Reshaping an antibody against ribonuclease P protein component 2

Our target was ribonuclease P protein component 2 from Euryarchaeota, part of the enzyme that trims precursor transfer RNAs. The site spanned a sheet and its neighbouring helices.

Target sequence: MKNLPSSLRERKRYVAFEVLSAEKISRSELINEILASASSLLGDVGANLCNLWVLNFDGKRGVLRCAHDRVSMVRAALATINRVQGVRVGIHVLGTSGTVKKITETFMIQVDHTP

Starting antibody Fv: VH: EVQLVQSGPEVKKPGASIKVSCRASGYTISVYNTTWVRQAPGQGLEWMGWILIALRMRNSAQKFQGRVTMTTDTSTSTAYMEVRSLRSDDTAVYYCARGGLLDDDDDGPDYWGQGTLVTVSS VL: DIVMTQSPLSLPVTLGQPASISCRSSRGLVHEMMPFLINWFQQRPGQSPRRLIHNVSNRDSGVPDRFSGSGSRTDFTLKISRVEAEDVGVYYCMQDFEDPYTFGQGTKVEIK

Folding the sequences together gives this model.
């Protein structure tokens, strides 16, 4: 992996999202629900091809990583989720990017004015 | 070389607040998770929370929510952790540590500060 | 919260002999599509913790190869193949799968 040109490495996309709910949602239960939704829509093989991983999640906002050519499928999987562990939720995609820097600069900067 | 240098020891009275600083060098503080851990005298390690300022995200253990604030000043490469409404059982060594880079499978804290002893006594 | 339980809590060892520390989680820390998220730390007397192992079995840079980690699901192990005098200290496992991140109680390793 280290010796390959960057153009041959696994390419990734990042999806910034927020969870609209009355309660904070645990990372592990959110991951479980995302994987379940992807499997329901795409089958187990299709879900595996998405290479999904929730990178950071604070109970309301997060970033996930997926295969670069699976963003539309991942957005569909997120859109079908309406409950996590019995708590009613909606998942809104804030934006997508090929780099972490762009996702922070474009989609995540609007919130932090506090010390 | 990666280093985290924390502010010096402090003695506080119950009800006061403490703000511990953690100056990072050798890396870009904004794109790494900064993790806070404390250790009461003779006790084990207790995770307090993390901050990742590049995503403007933070989280803390439920027992600290409402009285712990974590911030980062990227212009000075310094993370801060404030504990309000101190009690005697908040007496501990407080550590900052560098957590994971966002696009890295390694999220655990790899480099640690020297620790800041905070003593809360009347 | 995920509880991490270490065994033993006190481990007297003879120089040059192997040592083994167990860490058990209160729930599975492995998903088919997620990496293992167990870390091991060493805290020498009077010092800050030092990470030895990340992601179950990956040795950190500069950590001697006598340290190794293994395990899966709920059961994880740190091994020291030949204990040296400098290995005295307290060892902690930690999960970073779910907030709050949690440590085991610590295992105090000391020379007999």
């Amino acid at each position: 992996m280290k010796n390959l040109p960057s153009s041959l490495r696994e390419r990734k996309r990042y999806v910034a999202f927020e969870v609209l709910s009355a309660e904070k949602i645990s990372r592990s239960e959110l991951i479980n629900e995302i994987l379940a939704s992807a499997s329901s829509l795409l089958g187990d093989v299709g879900a595996n091809l998405c290479n999904l991983w929730v990178l950071n999640f604070d109970g309301k906002r997060g970033v996930l990583r997926c295969a670069h050519d699976r963003v539309s499928m991942v957005r569909a999987a997120l859109a079908t989720i309406n409950r996590v562990q019995g708590v009613r939720v909606g998942i809104h995609v804030l934006g997508t990017s090929g780099t972490v820097k762009k996702i922070t600069e474009t989609f995540m900067i609007q919130v932090d004015h506090t010390p | 070389e990666v280093q985290l240098v924390q502010s010096g020891p402090e003695v506080k009275k119950p009800g006061a607040s403490i703000k511990v600083s953690c100056r990072a060098s050798g890396y870009t503080i904004s794109v790494y998770n900064t993790t806070w851990v404390r250790q009461a005298p003779g006790q084990g390690l207790e995770w307090m929370g993390w901050i990742l300022i590049a995503l403007r995200m933070r989280n803390s253990a439920q027992k600290f929510q409402g009285r712990v604030t974590m911030t980062t000043d990227t212009s000075t490469s310094t993370a801060y952790m404030e504990v309000r409404s101190l009690r005697s059982d908040d007496t501990a060594v407080y550590y900052c540590a560098r957590g994971g880079l966002l696009d890295d499978d390694d999220d655990g804290p790899d480099y640690w500060g020297q620790g800041t002893l905070v003593t809360v006594s009347s | 919260d995920i509880v991490m339980t270490q065994s033993p809590l006190s481990l007297p060892v003879t120089l040059g002999q192997p040592a083994s520390i167990s860490c058990r989680s209160s729930r599975g820390l492995v998903h088919e599509m997620m990496p293992f998220l167990i870390n091991w730390f060493q805290q020498r007397p009077g010092q800050s913790p030092r990470r030895l192992i990340h992601n179950v079995s990956n040795r950190d840079s500069g950590v001697p190869d006598r340290f190794s980690g293994s395990g899966s699901r709920t059961d994880f192990t740190l091994k020291i193949s030949r204990v040296e005098a400098e290995d005295v200290g307290v060892y902690y496992c930690m999960q970073d799968f779910e907030d709050p991140y949690t440590f085991g109680q610590g295992t105090k390793v000391e020379i007999k």

Numbering runs sequentially along each chain; binder residues carry VH or VL, and unlabelled residues are the target's. Initially, VH lay over the sheet around Asn56 and Val63, while VL reached Trp53 and the helix bearing Ser28 and Asn32. Every structure and outcome here came from a prediction, and nothing was measured. Each design was compared with the baseline, the best so far.

We began with VL Glu98Asp, in CDR-L3, where glutamate hydrogen-bonded to Ser28. Grafting it onto the baseline improved the predicted grip, and it was kept. Aspartate still bonded to Ser28 and added the Arg27 backbone, suggesting that a shorter acid suited the start of this helix, where backbone amides welcome negative charge.

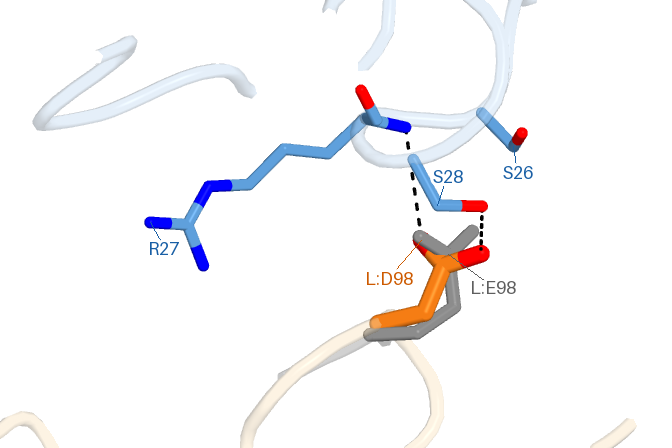
VL Glu98Asp beside Ser26, Arg27 and Ser28, with the old side chain gray, the new orange and target residues blue. Only one of the repeated predictions is pictured each time, with dashes for its possible hydrogen bonds; the description keeps to bonds found in a majority of the models.

Next came VL Met34Glu and VL Asp98Gly, replacing a methionine against Trp53 and that new aspartate. Relative to the baseline, they greatly weakened the predicted association. No reliable pose emerged; charge beside an aromatic ring or the missing acid could have been responsible.

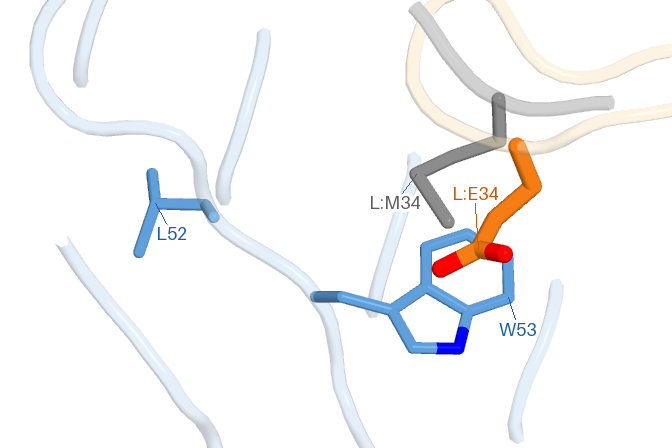
VL Met34Glu near Leu52 and Trp53, overlaid on the earlier pose.

VH Ala54Ile and VH Asp104Phe replaced residues grazing Thr104 and Leu55, respectively, while VL Asp98Thr changed the partner of Arg27 and Ser28. This design showed a large loss in predicted affinity. Its placement was uncertain, and no single swap could be blamed.

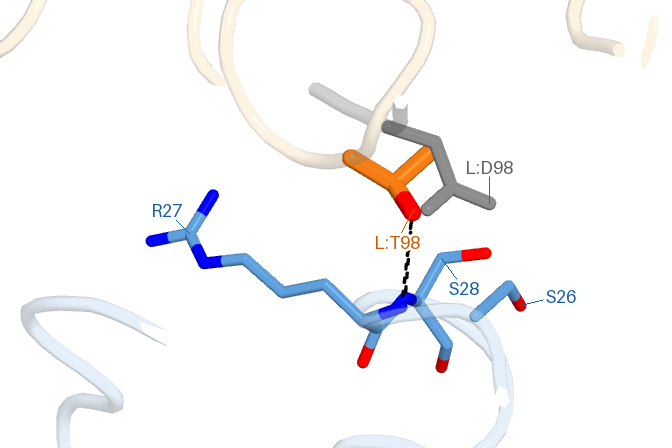
VL Asp98Thr with Ser26, Arg27 and Ser28.

Then came VH Met57Tyr, VL His31Ala and VL Leu37Phe. The methionine lay across Asn56, Asp58, Arg61, Gly62 and Phe107, the histidine met Leu35, and the leucine brushed Trp53. The binder ended up binding far worse in the model. With no dependable pose, crowding by the new rings was only a guess.

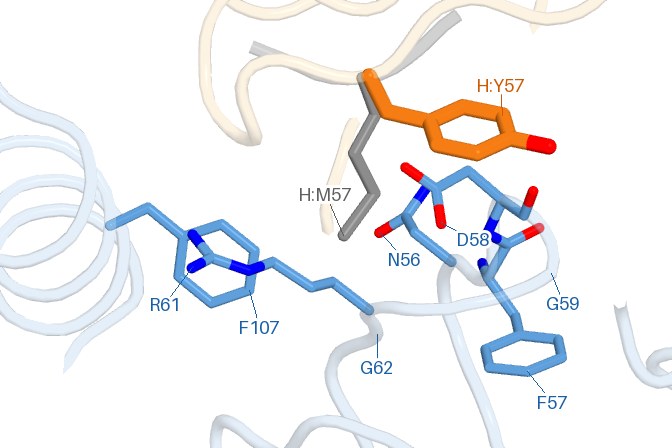
VH Met57Tyr near Asn56, Asp58, Arg61 and Phe107, overlaid on the earlier pose.

Another design combined VH Ala54Phe, at the edge of Thr104, VL Arg27Ile, where arginine bonded to Ser28 and paired with Glu29, and VL Asp98Asn, beside Arg27 and Ser28. Predicted engagement fell sharply. The model could not place it convincingly; removing two charges facing one helix may have contributed.

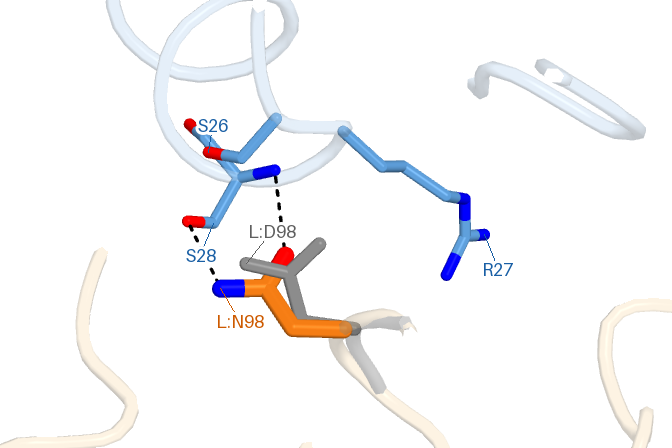
VL Asp98Asn near Ser26, Arg27 and Ser28.

We turned to VH Asn33Ser, VH Leu55Phe and VL Met33Val. The asparagine had no regular partner, the leucine nestled among Asn56, Val63, Thr104 and Phe107, and the methionine touched Asn48. With these swaps, the binder was expected to bind far less avidly. No trustworthy pose remained to separate their effects.

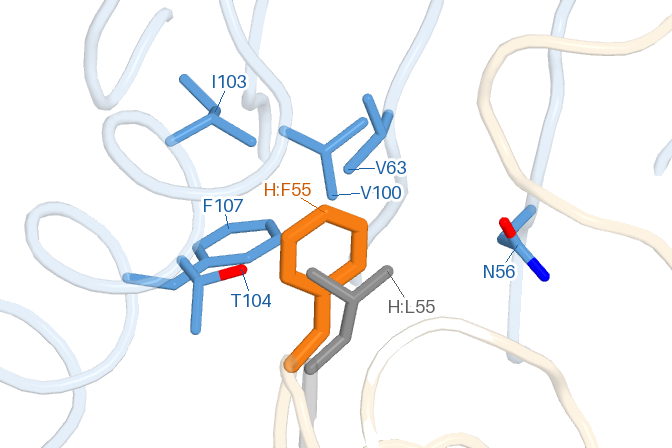
VH Leu55Phe among Asn56, Val63, Thr104 and Phe107.

VH Leu55Asn changed that same CDR-H2 leucine alone. Grafting it on loosened the predicted grip. Asparagine retained only Phe107, and neighbouring VH Met57 lost Arg61, Gly62 and Phe107 while gaining Phe57. A polar amide probably filled this largely greasy hollow poorly.

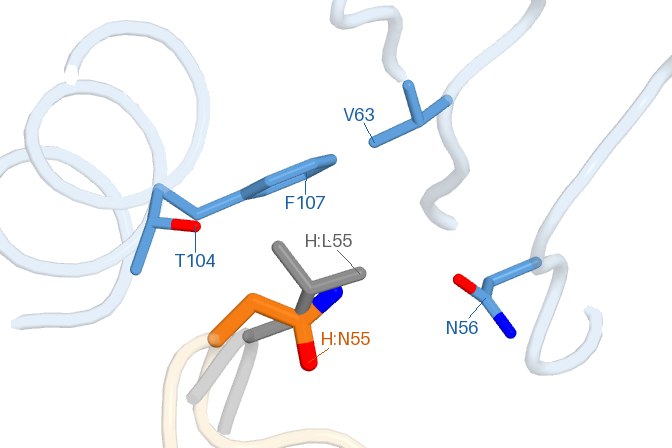
VH Leu55Asn with Asn56, Val63, Thr104 and Phe107.

VL Asp98Tyr, also alone, replaced the acid bonded to Arg27 and Ser28. It greatly weakened the computed association. There was no credible pose, but this isolated swap suggested that a bulky, neutral ring could not substitute for a compact acid.

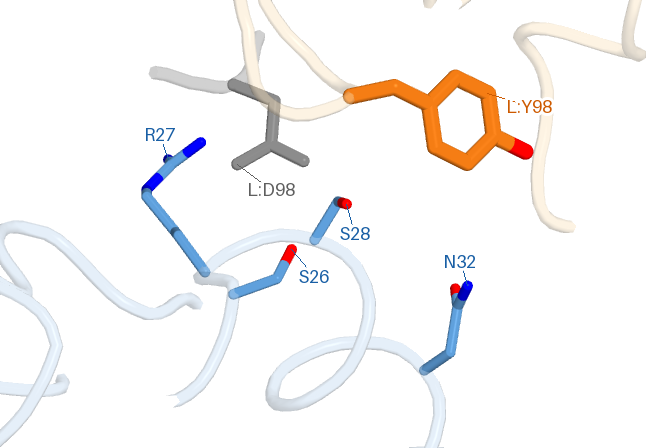
VL Asp98Tyr near Ser26, Arg27, Ser28 and Asn32.

VH Leu52Asp changed a residue skimming Asn56, and VL Phe97Tyr one that touched Ser28 and Trp53 and bonded to Arg27 through its backbone. The pair brought a large loss in modelled affinity. Both added polarity, but without a settled pose the cause stayed unclear.

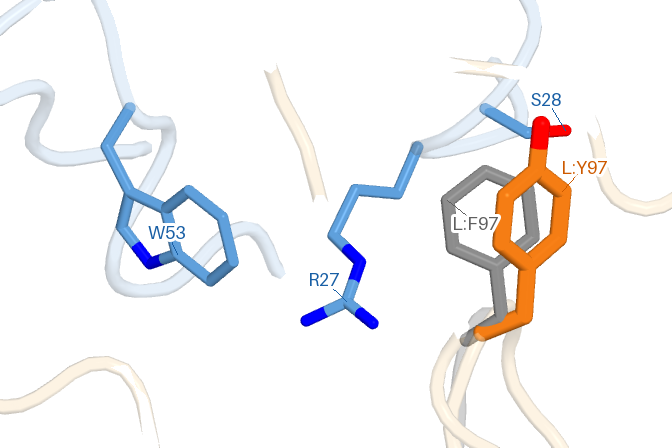
VL Phe97Tyr beside Arg27, Ser28 and Trp53.

Next were VH Leu55Phe, in the Val63 hollow, VH Met57Leu, along Asn56 and the Arg61 region, and VL Glu32Arg, where glutamate had no lasting partner. The binder ended up with better predicted binding and became the baseline. The pose shifted: phenylalanine met Ala16, Val63, Ile103 and Phe107, leucine kept Arg61 and Gly62, and arginine hydrogen-bonded to Ser39 and formed a salt bridge with Asp44. Fuller packing and complementary charge plausibly helped, though neither was isolated. The phenylalanine had fared badly with different companions, so context apparently mattered.

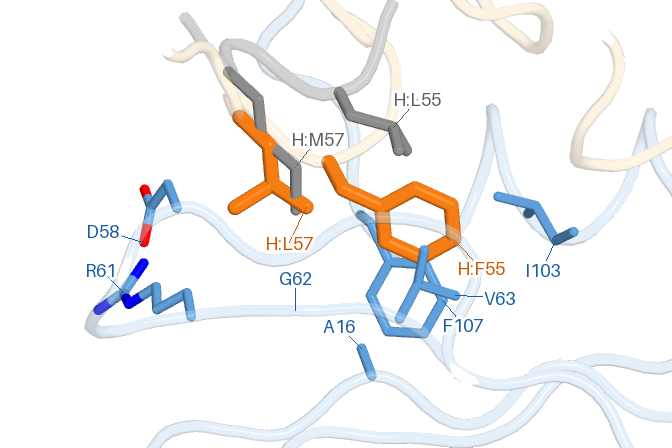
VH Met57Leu and VH Leu55Phe with Arg61, Gly62, Val63, Ile103 and Phe107.

VH Leu102Ala, in CDR-H3, replaced a residue against Tyr14 and Leu55, while VL Pro35Arg replaced one without consistent contact. Predicted engagement improved, and both were carried forward. Alanine only grazed Leu55, Asn56 and Val100, and arginine brushed Trp53. However, the pose shifted again, VH Phe55 gained Leu55 and Asn56, and the VH Ala54 backbone bonded to Thr104. Perhaps the smaller side chain let its neighbours settle.

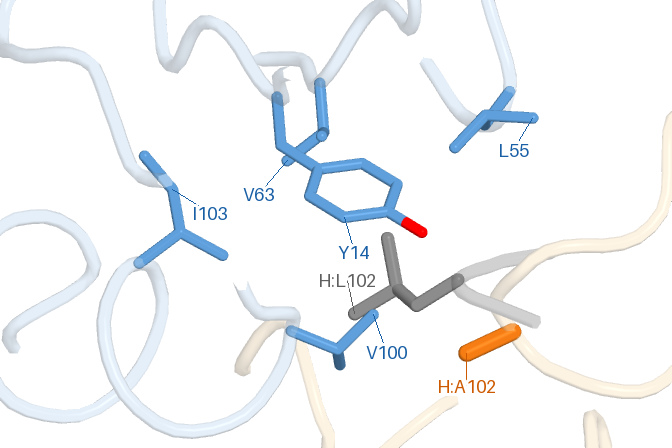
VH Leu102Ala among Tyr14, Leu55, Val63, Val100 and Ile103.

VH Val31Asp and VH Leu101Ile changed residues without stable contacts; alongside them, VL His31Asp replaced a histidine now touching Leu35 and Ala36 and hydrogen-bonding to Asn32, Leu35 and Ser39. This design was expected to bind less avidly. None of the new residues held the target, and nearby CDR-L1 contacts disappeared. Losing the histidine was one plausible cause.

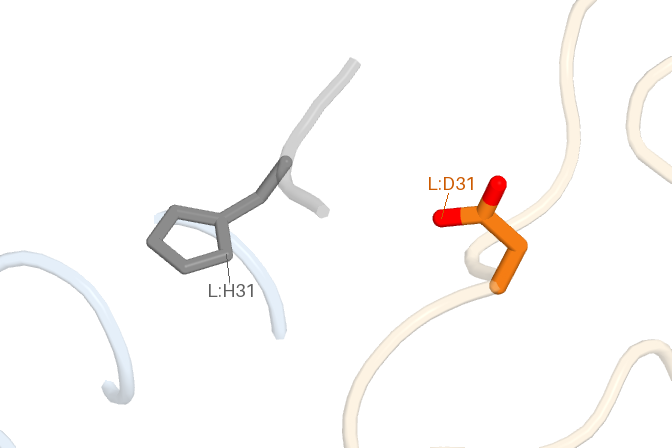
VL His31Asp, with the old binder overlaid on the new pose and no target residue close enough to draw.

VH Leu101Ile was then tested alone, at a position lacking steady contact. It loosened the predicted grip. Isoleucine found no partner either, yet VL Val30 and VL His31 lost contacts with Asn32. Local contacts did not explain this, and the histidine swap could no longer take all the earlier blame.

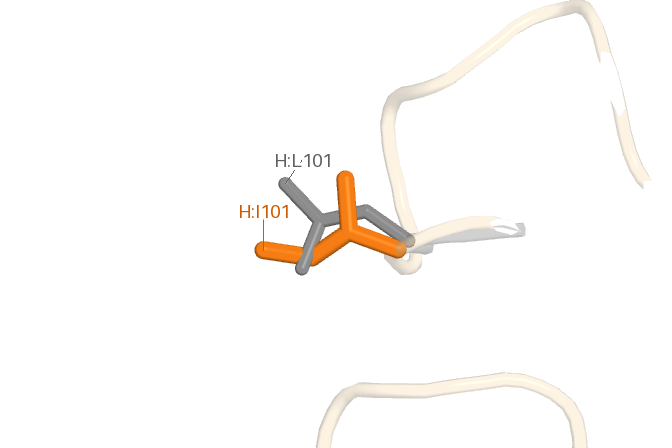
VH Leu101Ile, with no target residue near enough to show.

VL Val30Ala shortened a side chain resting on Asn32. It weakened the modelled association. Alanine lost that contact, and VL His31 lost its bonds to Asn32 and Ser39, although VL Met34 gained Leu35 and Trp53. Valine may have braced the loop against the helix.

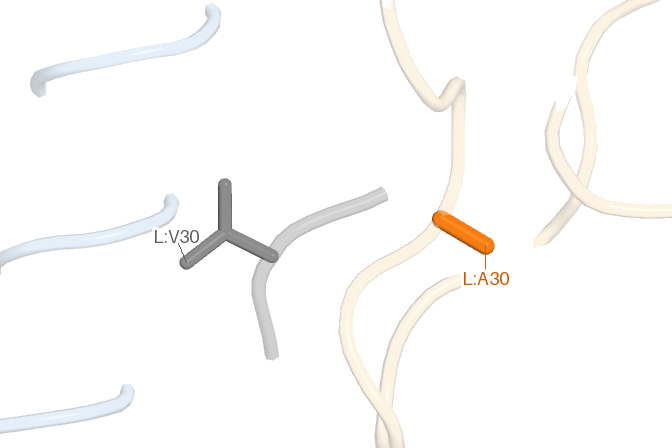
VL Val30Ala, with the old binder overlaid on the new pose and no target residue within drawing range.

VL Leu37Tyr enlarged a residue lightly touching Arg27 and Trp53. The result was a large loss in predicted affinity. Tyrosine leaned on Trp53 and VL Arg32 gained a bond to Ser39, but VL Val30 and VL His31 lost contacts around Asn32. The ring may have displaced the loop, though similar losses had accompanied milder setbacks.

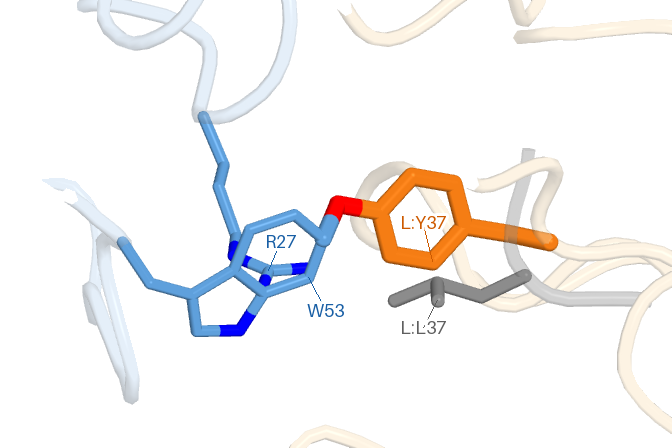
VL Leu37Tyr beside Arg27 and Trp53.

The best design overall thus carried VH Leu55Phe, VH Met57Leu and VH Leu102Ala, with VL Glu32Arg, VL Pro35Arg and VL Glu98Asp. It was predicted to bind far better than the start, with moderate confidence in its interface.

Final sequence: VH: EVQLVQSGPEVKKPGASIKVSCRASGYTISVYNTTWVRQAPGQGLEWMGWILIAFRLRNSAQKFQGRVTMTTDTSTSTAYMEVRSLRSDDTAVYYCARGGLADDDDDGPDYWGQGTLVTVSS VL: DIVMTQSPLSLPVTLGQPASISCRSSRGLVHRMMRFLINWFQQRPGQSPRRLIHNVSNRDSGVPDRFSGSGSRTDFTLKISRVEAEDVGVYYCMQDFDDPYTFGQGTKVEIK

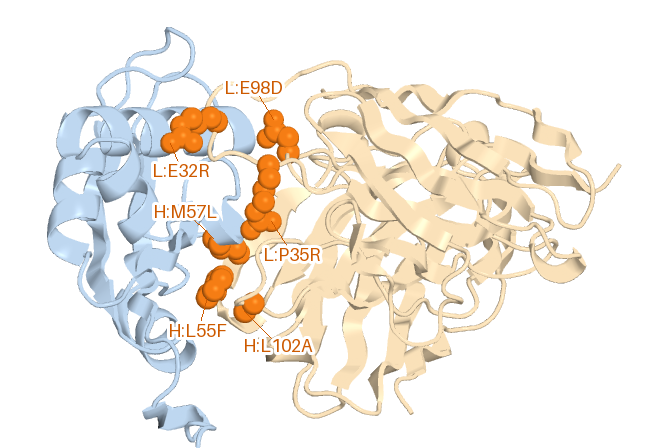
The final complex, with the target pale blue, the binder pale orange and side chains differing from the start as orange spheres.

What did this target want? On the sheet, the predictions favored a large hydrophobic residue at VH 55, against Val63 and Ile103. The best design supported it with leucine at VH 57, alanine at VH 102, and aspartates at VH 103 and VH 105 pairing with Arg65. Along the helices, they favored a short acid at VL 98 beside Ser28, valine at VL 30, and probably histidine at VL 31 and arginine at VL 32, facing Asp44. They disfavored asparagine at VH 55, tyrosine at VL 37 or VL 98, trimming VL Val30, and even isoleucine at the seemingly idle VH 101.